# Side-chain replacements in a minibinder for a BamD-like protein

The target is an outer membrane lipoprotein BamD-like domain-containing protein from Verrucomicrobiae.

Target sequence: MTYLLSAAIAVTLFSSCGGMIKKGAVISGQKYYDQGSYDKALRQLALAGSDNNEAMLLKARCHEAKGEKDLARGYYTVLAKQHPDSAEGIVAQQKLR

Starting binder: QNKKLIKLIIATIKATLKVEKIMQKLRRNRNNKRRRRKLEKELNKADKEVAKLDIKILIAAAA

Backbone model:
Amino acid sequence: MTYLLSAAIAVTLFSSCGGMIKKGAVISGQKYYDQGSYDKALRQLALAGSDNNEAMLLKARCHEAKGEKDLARGYYTVLAKQHPDSAEGIVAQQKLR
Amino acid sequence: QNKKLIKLIIATIKATLKVEKIMQKLRRNRNNKRRRRKLEKELNKADKEVAKLDIKILIAAAA
């Protein structure tokens, strides 16, 4: 077994896994967030992919709750600038005020 | 700008593997409070690095 095979599997899971993995990641991330388990939430949300607005908002809220303000503002800024008309983008704009 | 995005993805994979390695060390050191505390600080730092790279990918993908 090689580390290259492990990296290829990770890239496949990260980029090519279907919507079921991504949906499960957001659902689990929301559950952990509601429980106050922000590190567990962030690990689940990493599986949601980079184009999921709900996941980005949850990531921002997790970092905010952990007191990691710079990272929280990073995700809010992406949402506000790239998705300004989305529900998540509107929330992000309010958070950046 | 494909080259910049590819470099960011590779960096993210490397950072994610570092997180996994630290988590494995935590599982191996269940009874050593001092080492676990040190490893948890390193895990927090590595998790922040992954988040920084994630944000950079999001910005680069939109450009």

All structures and binding effects here are computed, and would need confirming by experiment.

## V19→L, N44→H, D47→Q and D54→M

What happens when two binder aspartates become neutral, alongside two peripheral replacements? In the binder's second helix, D47 forms a salt bridge with target R43, while D54 pairs with target K59 and hydrogen-bonds to Y75. Binder V19 and N44 only graze the target.

The candidate is predicted to bind far worse, with no reliable pose. Losing both salt bridges is a plausible cause.

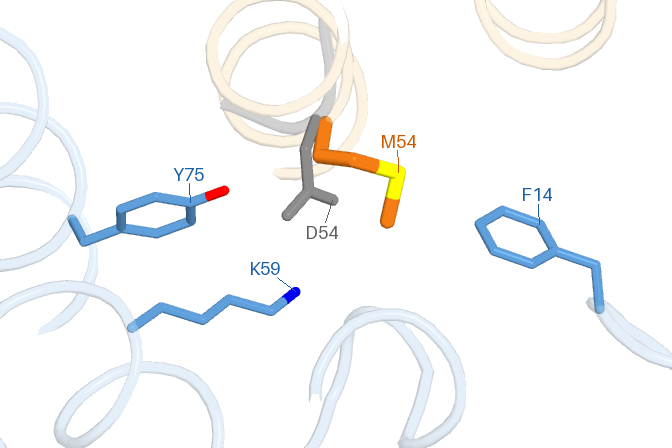
D54→M is overlaid on the parent's pose near target F14, K59 and Y75, with the old side chain gray, the new one orange and target residues blue. These views use one predicted model apiece and draw its polar contacts as dashes; some don't hold up in repeat predictions, and the text doesn't count them.

## L43→A and D54→A

What does trimming two side chains do? Binder L43 brushes target R43, and D54 engages target K59 and Y75.

The calculation strongly disfavors this pair. The binder sits differently, with A43 just reaching target A46 and L47, and A54 grazing V78. The aspartate may have helped hold the original orientation.

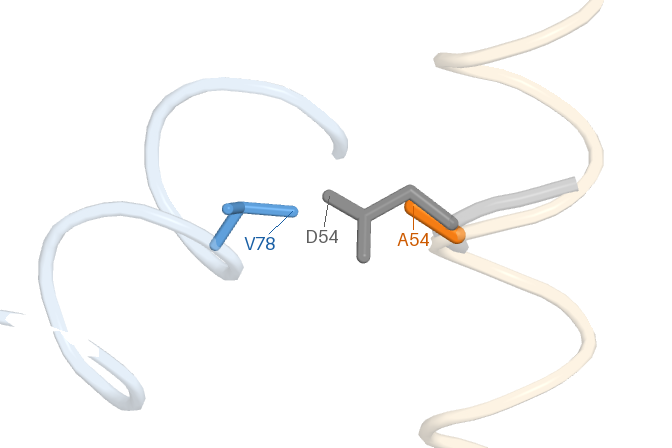
D54→A is shown near target V78, with the parent overlaid on the new pose.

## N44→Y and I55→Y

How do two tyrosines fare? Binder N44 skims target K66 and E68, while I55 rests against target L71, G74 and Y75.

A much weaker binder is expected, and its placement is uncertain. Glycine lets a neighboring side chain come close to the target helix, so this snug spot may lack room for a ring.

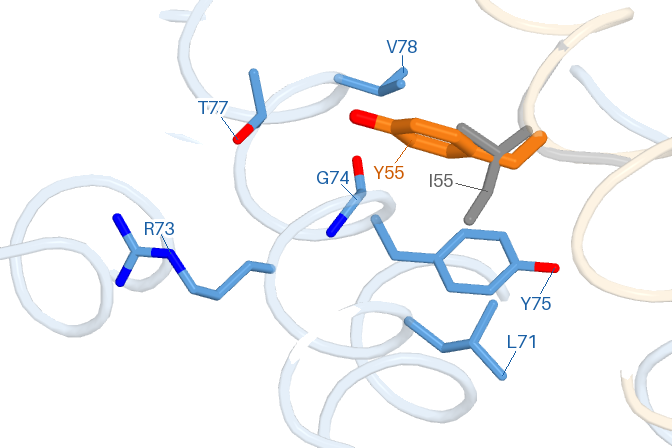
I55→Y is overlaid on the parent's pose near target L71, G74, Y75 and V78.

## I13→K, K48→F, D54→V and I55→K

What if charged and nonpolar positions trade character? Binder I13 has no lasting target contact. K48 lies against target E68 and L71, D54 pairs with K59, and I55 covers the patch around G74.

These replacements are predicted to weaken binding greatly, and no dependable pose emerges. Likely costs include the missing acid at 54 and a charge on the nonpolar patch.

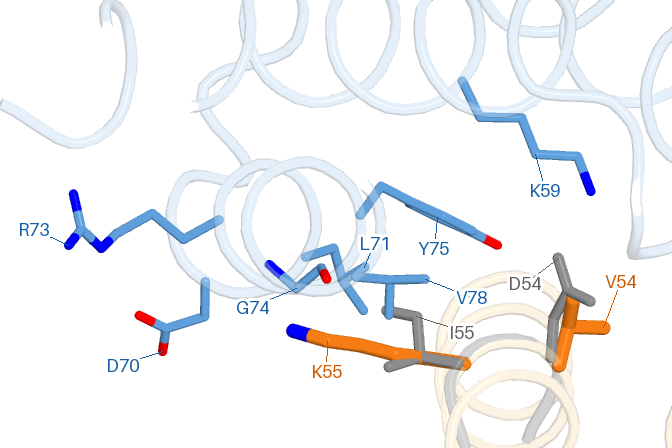
D54→V and I55→K are overlaid on the parent's pose near target K59, L71, G74 and Y75.

## M23→Q and I59→L

What do two replacements of similar size do? M23, in the binder's first helix, leans on target R43, and I59 lightly touches target V78 and Q82.

The candidate is predicted to bind worse. L59 settles against target V78, but Q23 hardly reaches R43, and binder L58 loses contact with target Y75. The losses may outweigh the gain.

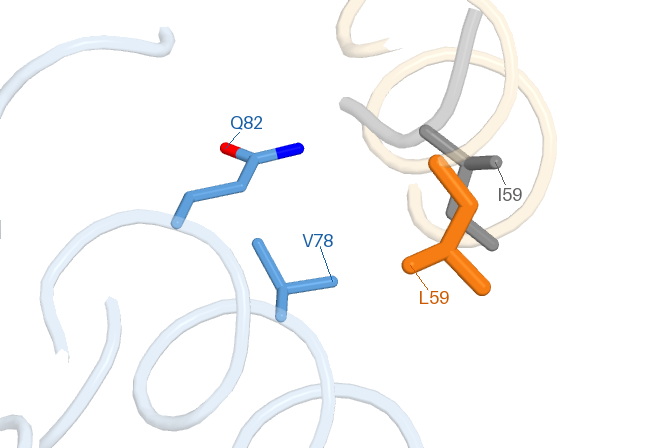
I59→L is shown beside target V78 and Q82.

## A51→N and I59→Y

How does the interface take larger, more polar residues? Binder A51 sits against target L71, with I59 at the fringe of target V78 and Q82.

The pair is expected to reduce affinity sharply, leaving the pose unresolved. Position 51 may be too tight for asparagine, though the tyrosine could also contribute.

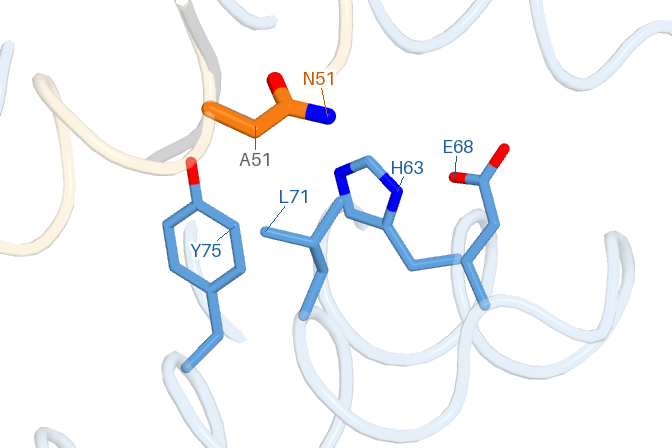
A51→N is overlaid on the parent's pose near target H63, E68, L71 and Y75.

## L43→F and A62→Q

What about more bulk toward both ends of the interface? Binder L43 has only a glancing contact with target R43, and A62 nestles against target Q82.

Binding is predicted to be far worse. With no trustworthy pose, the contacts cannot show which replacement is responsible.

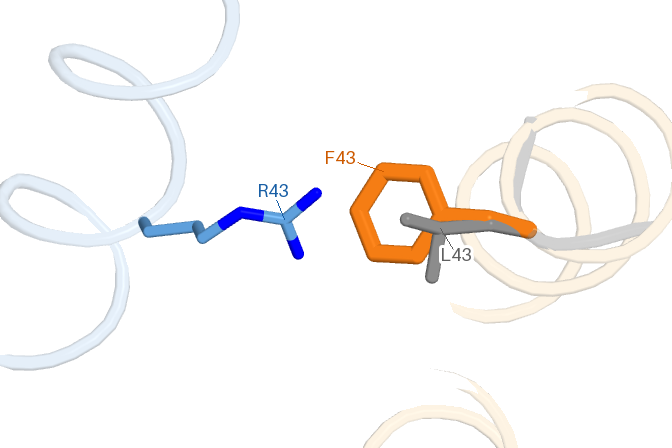
L43→F is overlaid on the parent's pose beside target R43.

## D47→W and K48→D

What follows from changing two adjacent charges? Binder D47 pairs with target R43 but lies near the like-charged D39. Binder K48 contacts target E68 and L71.

This candidate is heavily disfavored by the calculation and finds no convincing pose. Tryptophan cannot keep the salt bridge, and D48 would probably repel target E68.

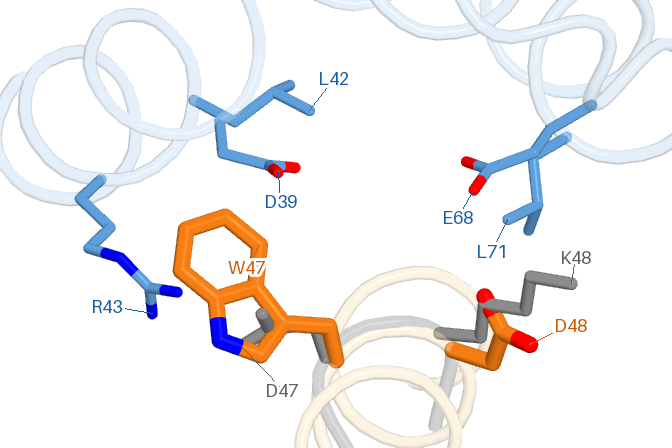
D47→W and K48→D are overlaid on the parent's pose near target D39, R43, E68 and L71.

## L43→F and D54→P

How does phenylalanine at 43 fare with proline at 54? Binder L43 is marginal to the interface, whereas D54 bonds with target K59 and Y75.

The result is expected to be a much weaker binder, with no clear placement. Proline removes the acid and may also distort the helix.

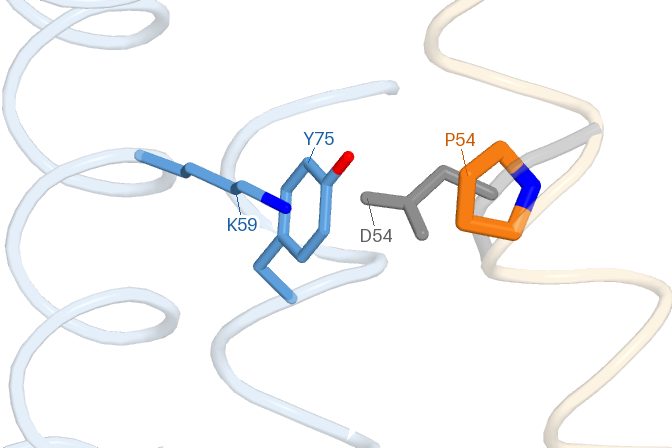
D54→P is overlaid on the parent's pose near target K59 and Y75.

## N44→E and D54→W

What if one position gains an acid as another loses it? Binder N44 just reaches target K66 and E68, and D54 holds the salt bridge to K59.

The combination is predicted to weaken binding severely, and the pose is unreliable. Presumably neither the large ring nor the relocated charge replaces the link to target K59.

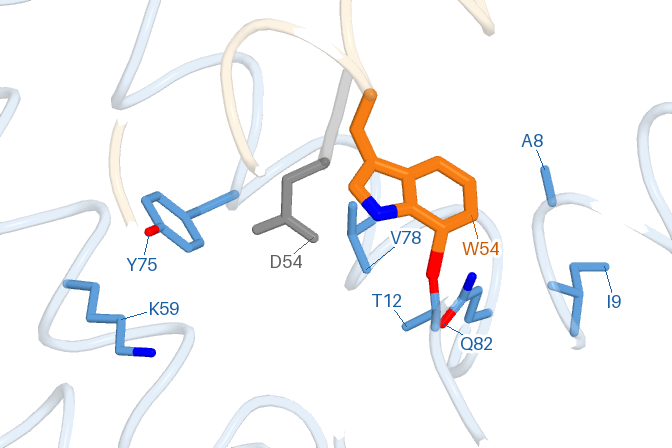
D54→W is shown with target residues including K59, Y75, V78 and Q82.

## D47→E and D54→E

What does lengthening both acids by one carbon do? Binder D47 pairs with target R43, and D54 engages target K59 and Y75.

The candidate is predicted to bind better and becomes the parent. Both salt bridges remain. E47 now also packs against target R43, while E54 keeps its bond to Y75 and adds packing and a hydrogen bond with S50.

Elsewhere, binder E40 gains a salt bridge to target R43, and A51 gains contact with Y75 as L58 loses it. Extra reach with unchanged charge probably helps, though neither replacement is tested alone.

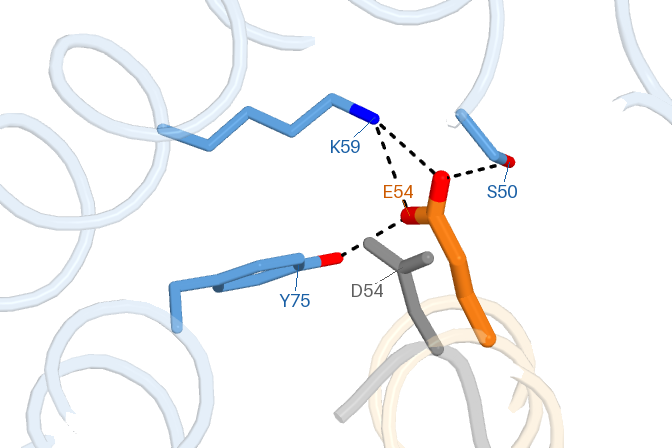
D54→E is shown with target S50, K59 and Y75.

## M23→L, E47→L, A51→L and E54→Q

How do three leucines and an amide compare? Binder M23 and E47 both contact target R43, A51 lies against L71 and Y75, and E54 engages S50, K59 and Y75.

Together they are expected to reduce affinity greatly, and no credible pose remains. Glutamine has glutamate's shape without its charge, so both salt bridges would go. Binder L51 may also be crowded.

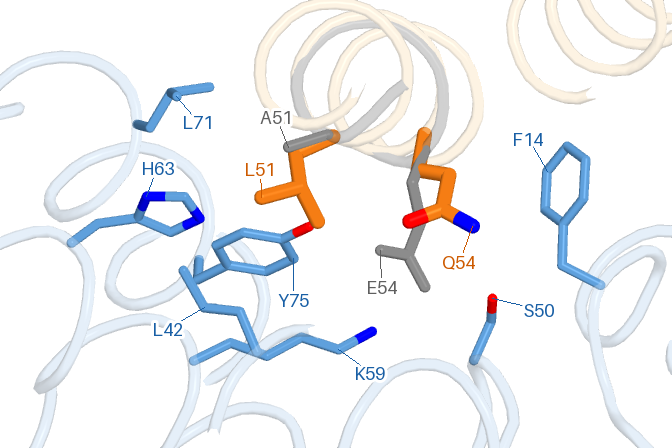
E54→Q and A51→L are overlaid on the parent's pose near target S50, K59, L71 and Y75.

## N2→S, M23→L, N44→D and K52→R

What do changes around the rim do? Binder N2 has no stable target contact and M23 rests on target R43. N44 brushes target D39, R43 and K66, and K52 grazes L71.

Predicted binding is about the same, so the parent stays. In a shifted pose, D44 pairs with target K66 but approaches the acidic D39 and E68. Binder L23 loses steady contact, and E40 loses its salt bridge. These effects may cancel.

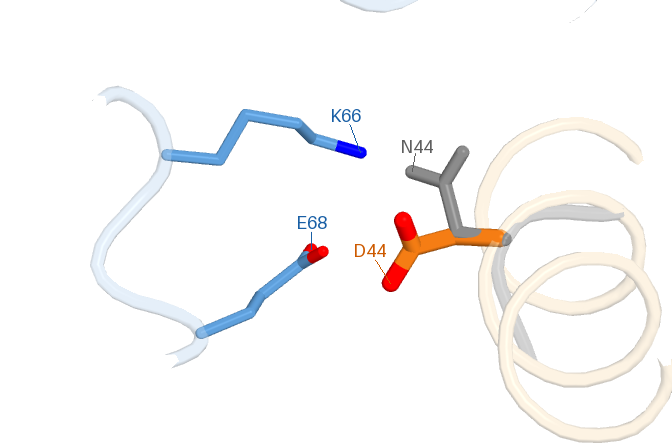
N44→D is shown near target K66 and E68, with the parent overlaid on the new pose.

## I9→K, Q24→R, K48→R and K52→R

What comes of a lysine and three arginines? Binder I9 and Q24 make no sustained target contact. K48 lies against target E68 and L71, and K52 skims L71.

The calculation favors this candidate, and all four replacements pass into the new parent. R48 keeps the packing and adds a salt bridge to target E68, although binder E54 loses its hydrogen bond to target S50. The other three make no new contacts, so arginine's reach toward E68 is the likeliest explanation, though it is not isolated.

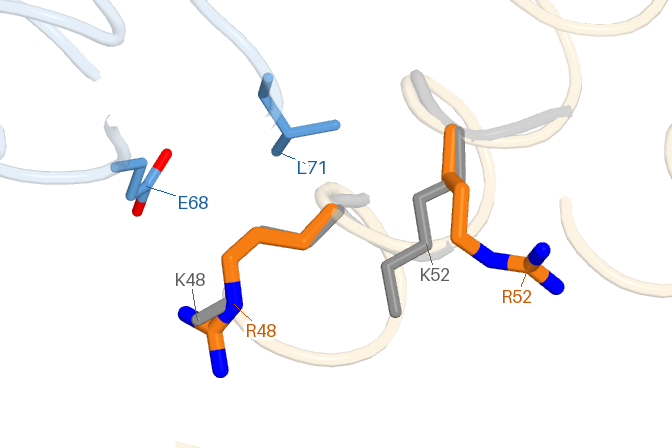
K48→R and K52→R are shown with target E68 and L71.

## M23→Q, R52→N, L58→F and A62→S

How does an aromatic fare alongside three polar residues? Binder L58 contacts target S50, M56 and V78, and its backbone hydrogen-bonds to Q82. M23 meets target R43, A62 meets Q82, and R52 lightly touches L71.

A far weaker binder is expected, with an uncertain pose. The site that holds leucine may not accommodate phenylalanine, but the other replacements cloud the picture.

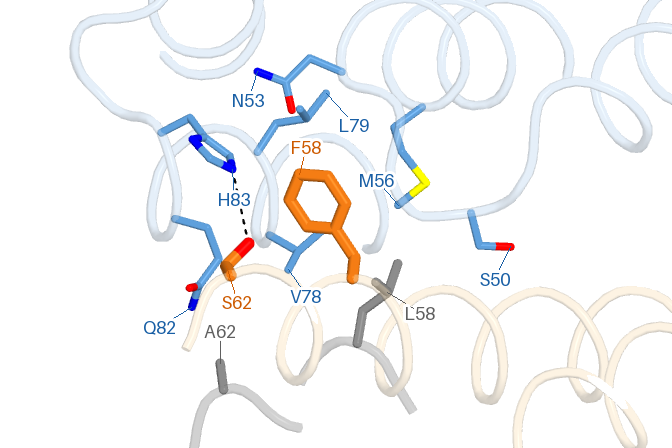
L58→F and A62→S are shown with target residues including S50, M56, V78 and Q82.

## R48→N, I55→F, I59→Q and A62→S

What happens with four changes along the second helix? Binder R48 pairs with target E68, I55 covers L71, G74 and Y75, I59 grazes V78 and Q82, and A62 rests on Q82.

The set is predicted to weaken binding substantially and yields no firm pose. Asparagine gives up the salt bridge, and phenylalanine, like tyrosine earlier, may be too bulky at 55.

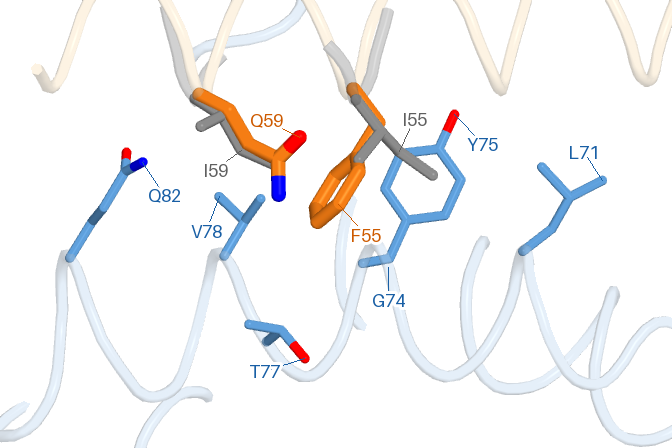
I55→F and I59→Q are overlaid on the parent's pose near target L71, G74, Y75, V78 and Q82.

## E40→N, L43→I, R48→E and L58→I

What do two isoleucines and two charge changes do? Binder E40 and L43 only brush target R43 in this parent. R48 pairs with target E68, and L58 sits among S50, M56 and V78.

The candidate is predicted to bind much worse, without a reliable placement. E48 would face another acid, and isoleucine's branching near the backbone may fit poorly at 58.

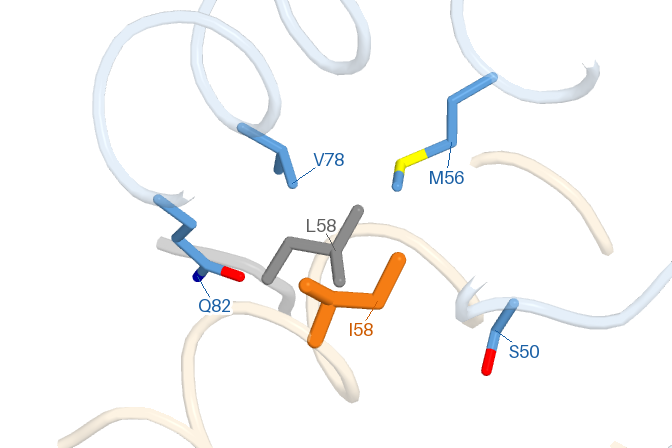
L58→I is shown with target S50, M56, V78 and Q82.

## What the predictions favor

The best design carries I9→K, Q24→R, D47→E, K48→R, K52→R and D54→E. It is predicted to bind better than the start, with a confidently modelled interface.

Its sequence: QNKKLIKLKIATIKATLKVEKIMRKLRRNRNNKRRRRKLEKELNKAEREVARLEIKILIAAAA

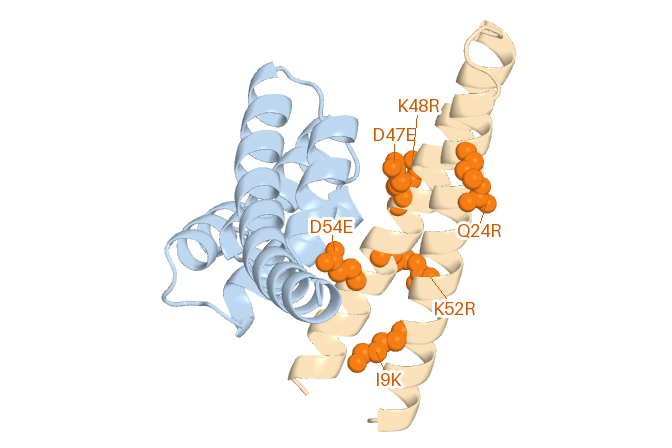
The final complex is shown with the target pale blue, the binder pale orange and side chains that differ from the start as orange spheres.

The predictions favor one helix bearing long charged side chains matched to the target: glutamate at binder 47 for target R43, arginine at 48 for E68, and glutamate at 54 for K59 and Y75.

Alongside these, they favor compact nonpolar residues. Binder A51 and I55 cover the target's L71, G74 and Y75 patch, L58 meets S50, M56 and V78, and A62 rests on Q82. From the first helix, M23 adds a contact with target R43 that appears less essential.

The calculation argues against neutralizing 47 or 54, putting an acid at 48, enlarging 51, or placing rings at 55 or 58. Every candidate changes several residues at once, so each of these preferences is an inference from combinations.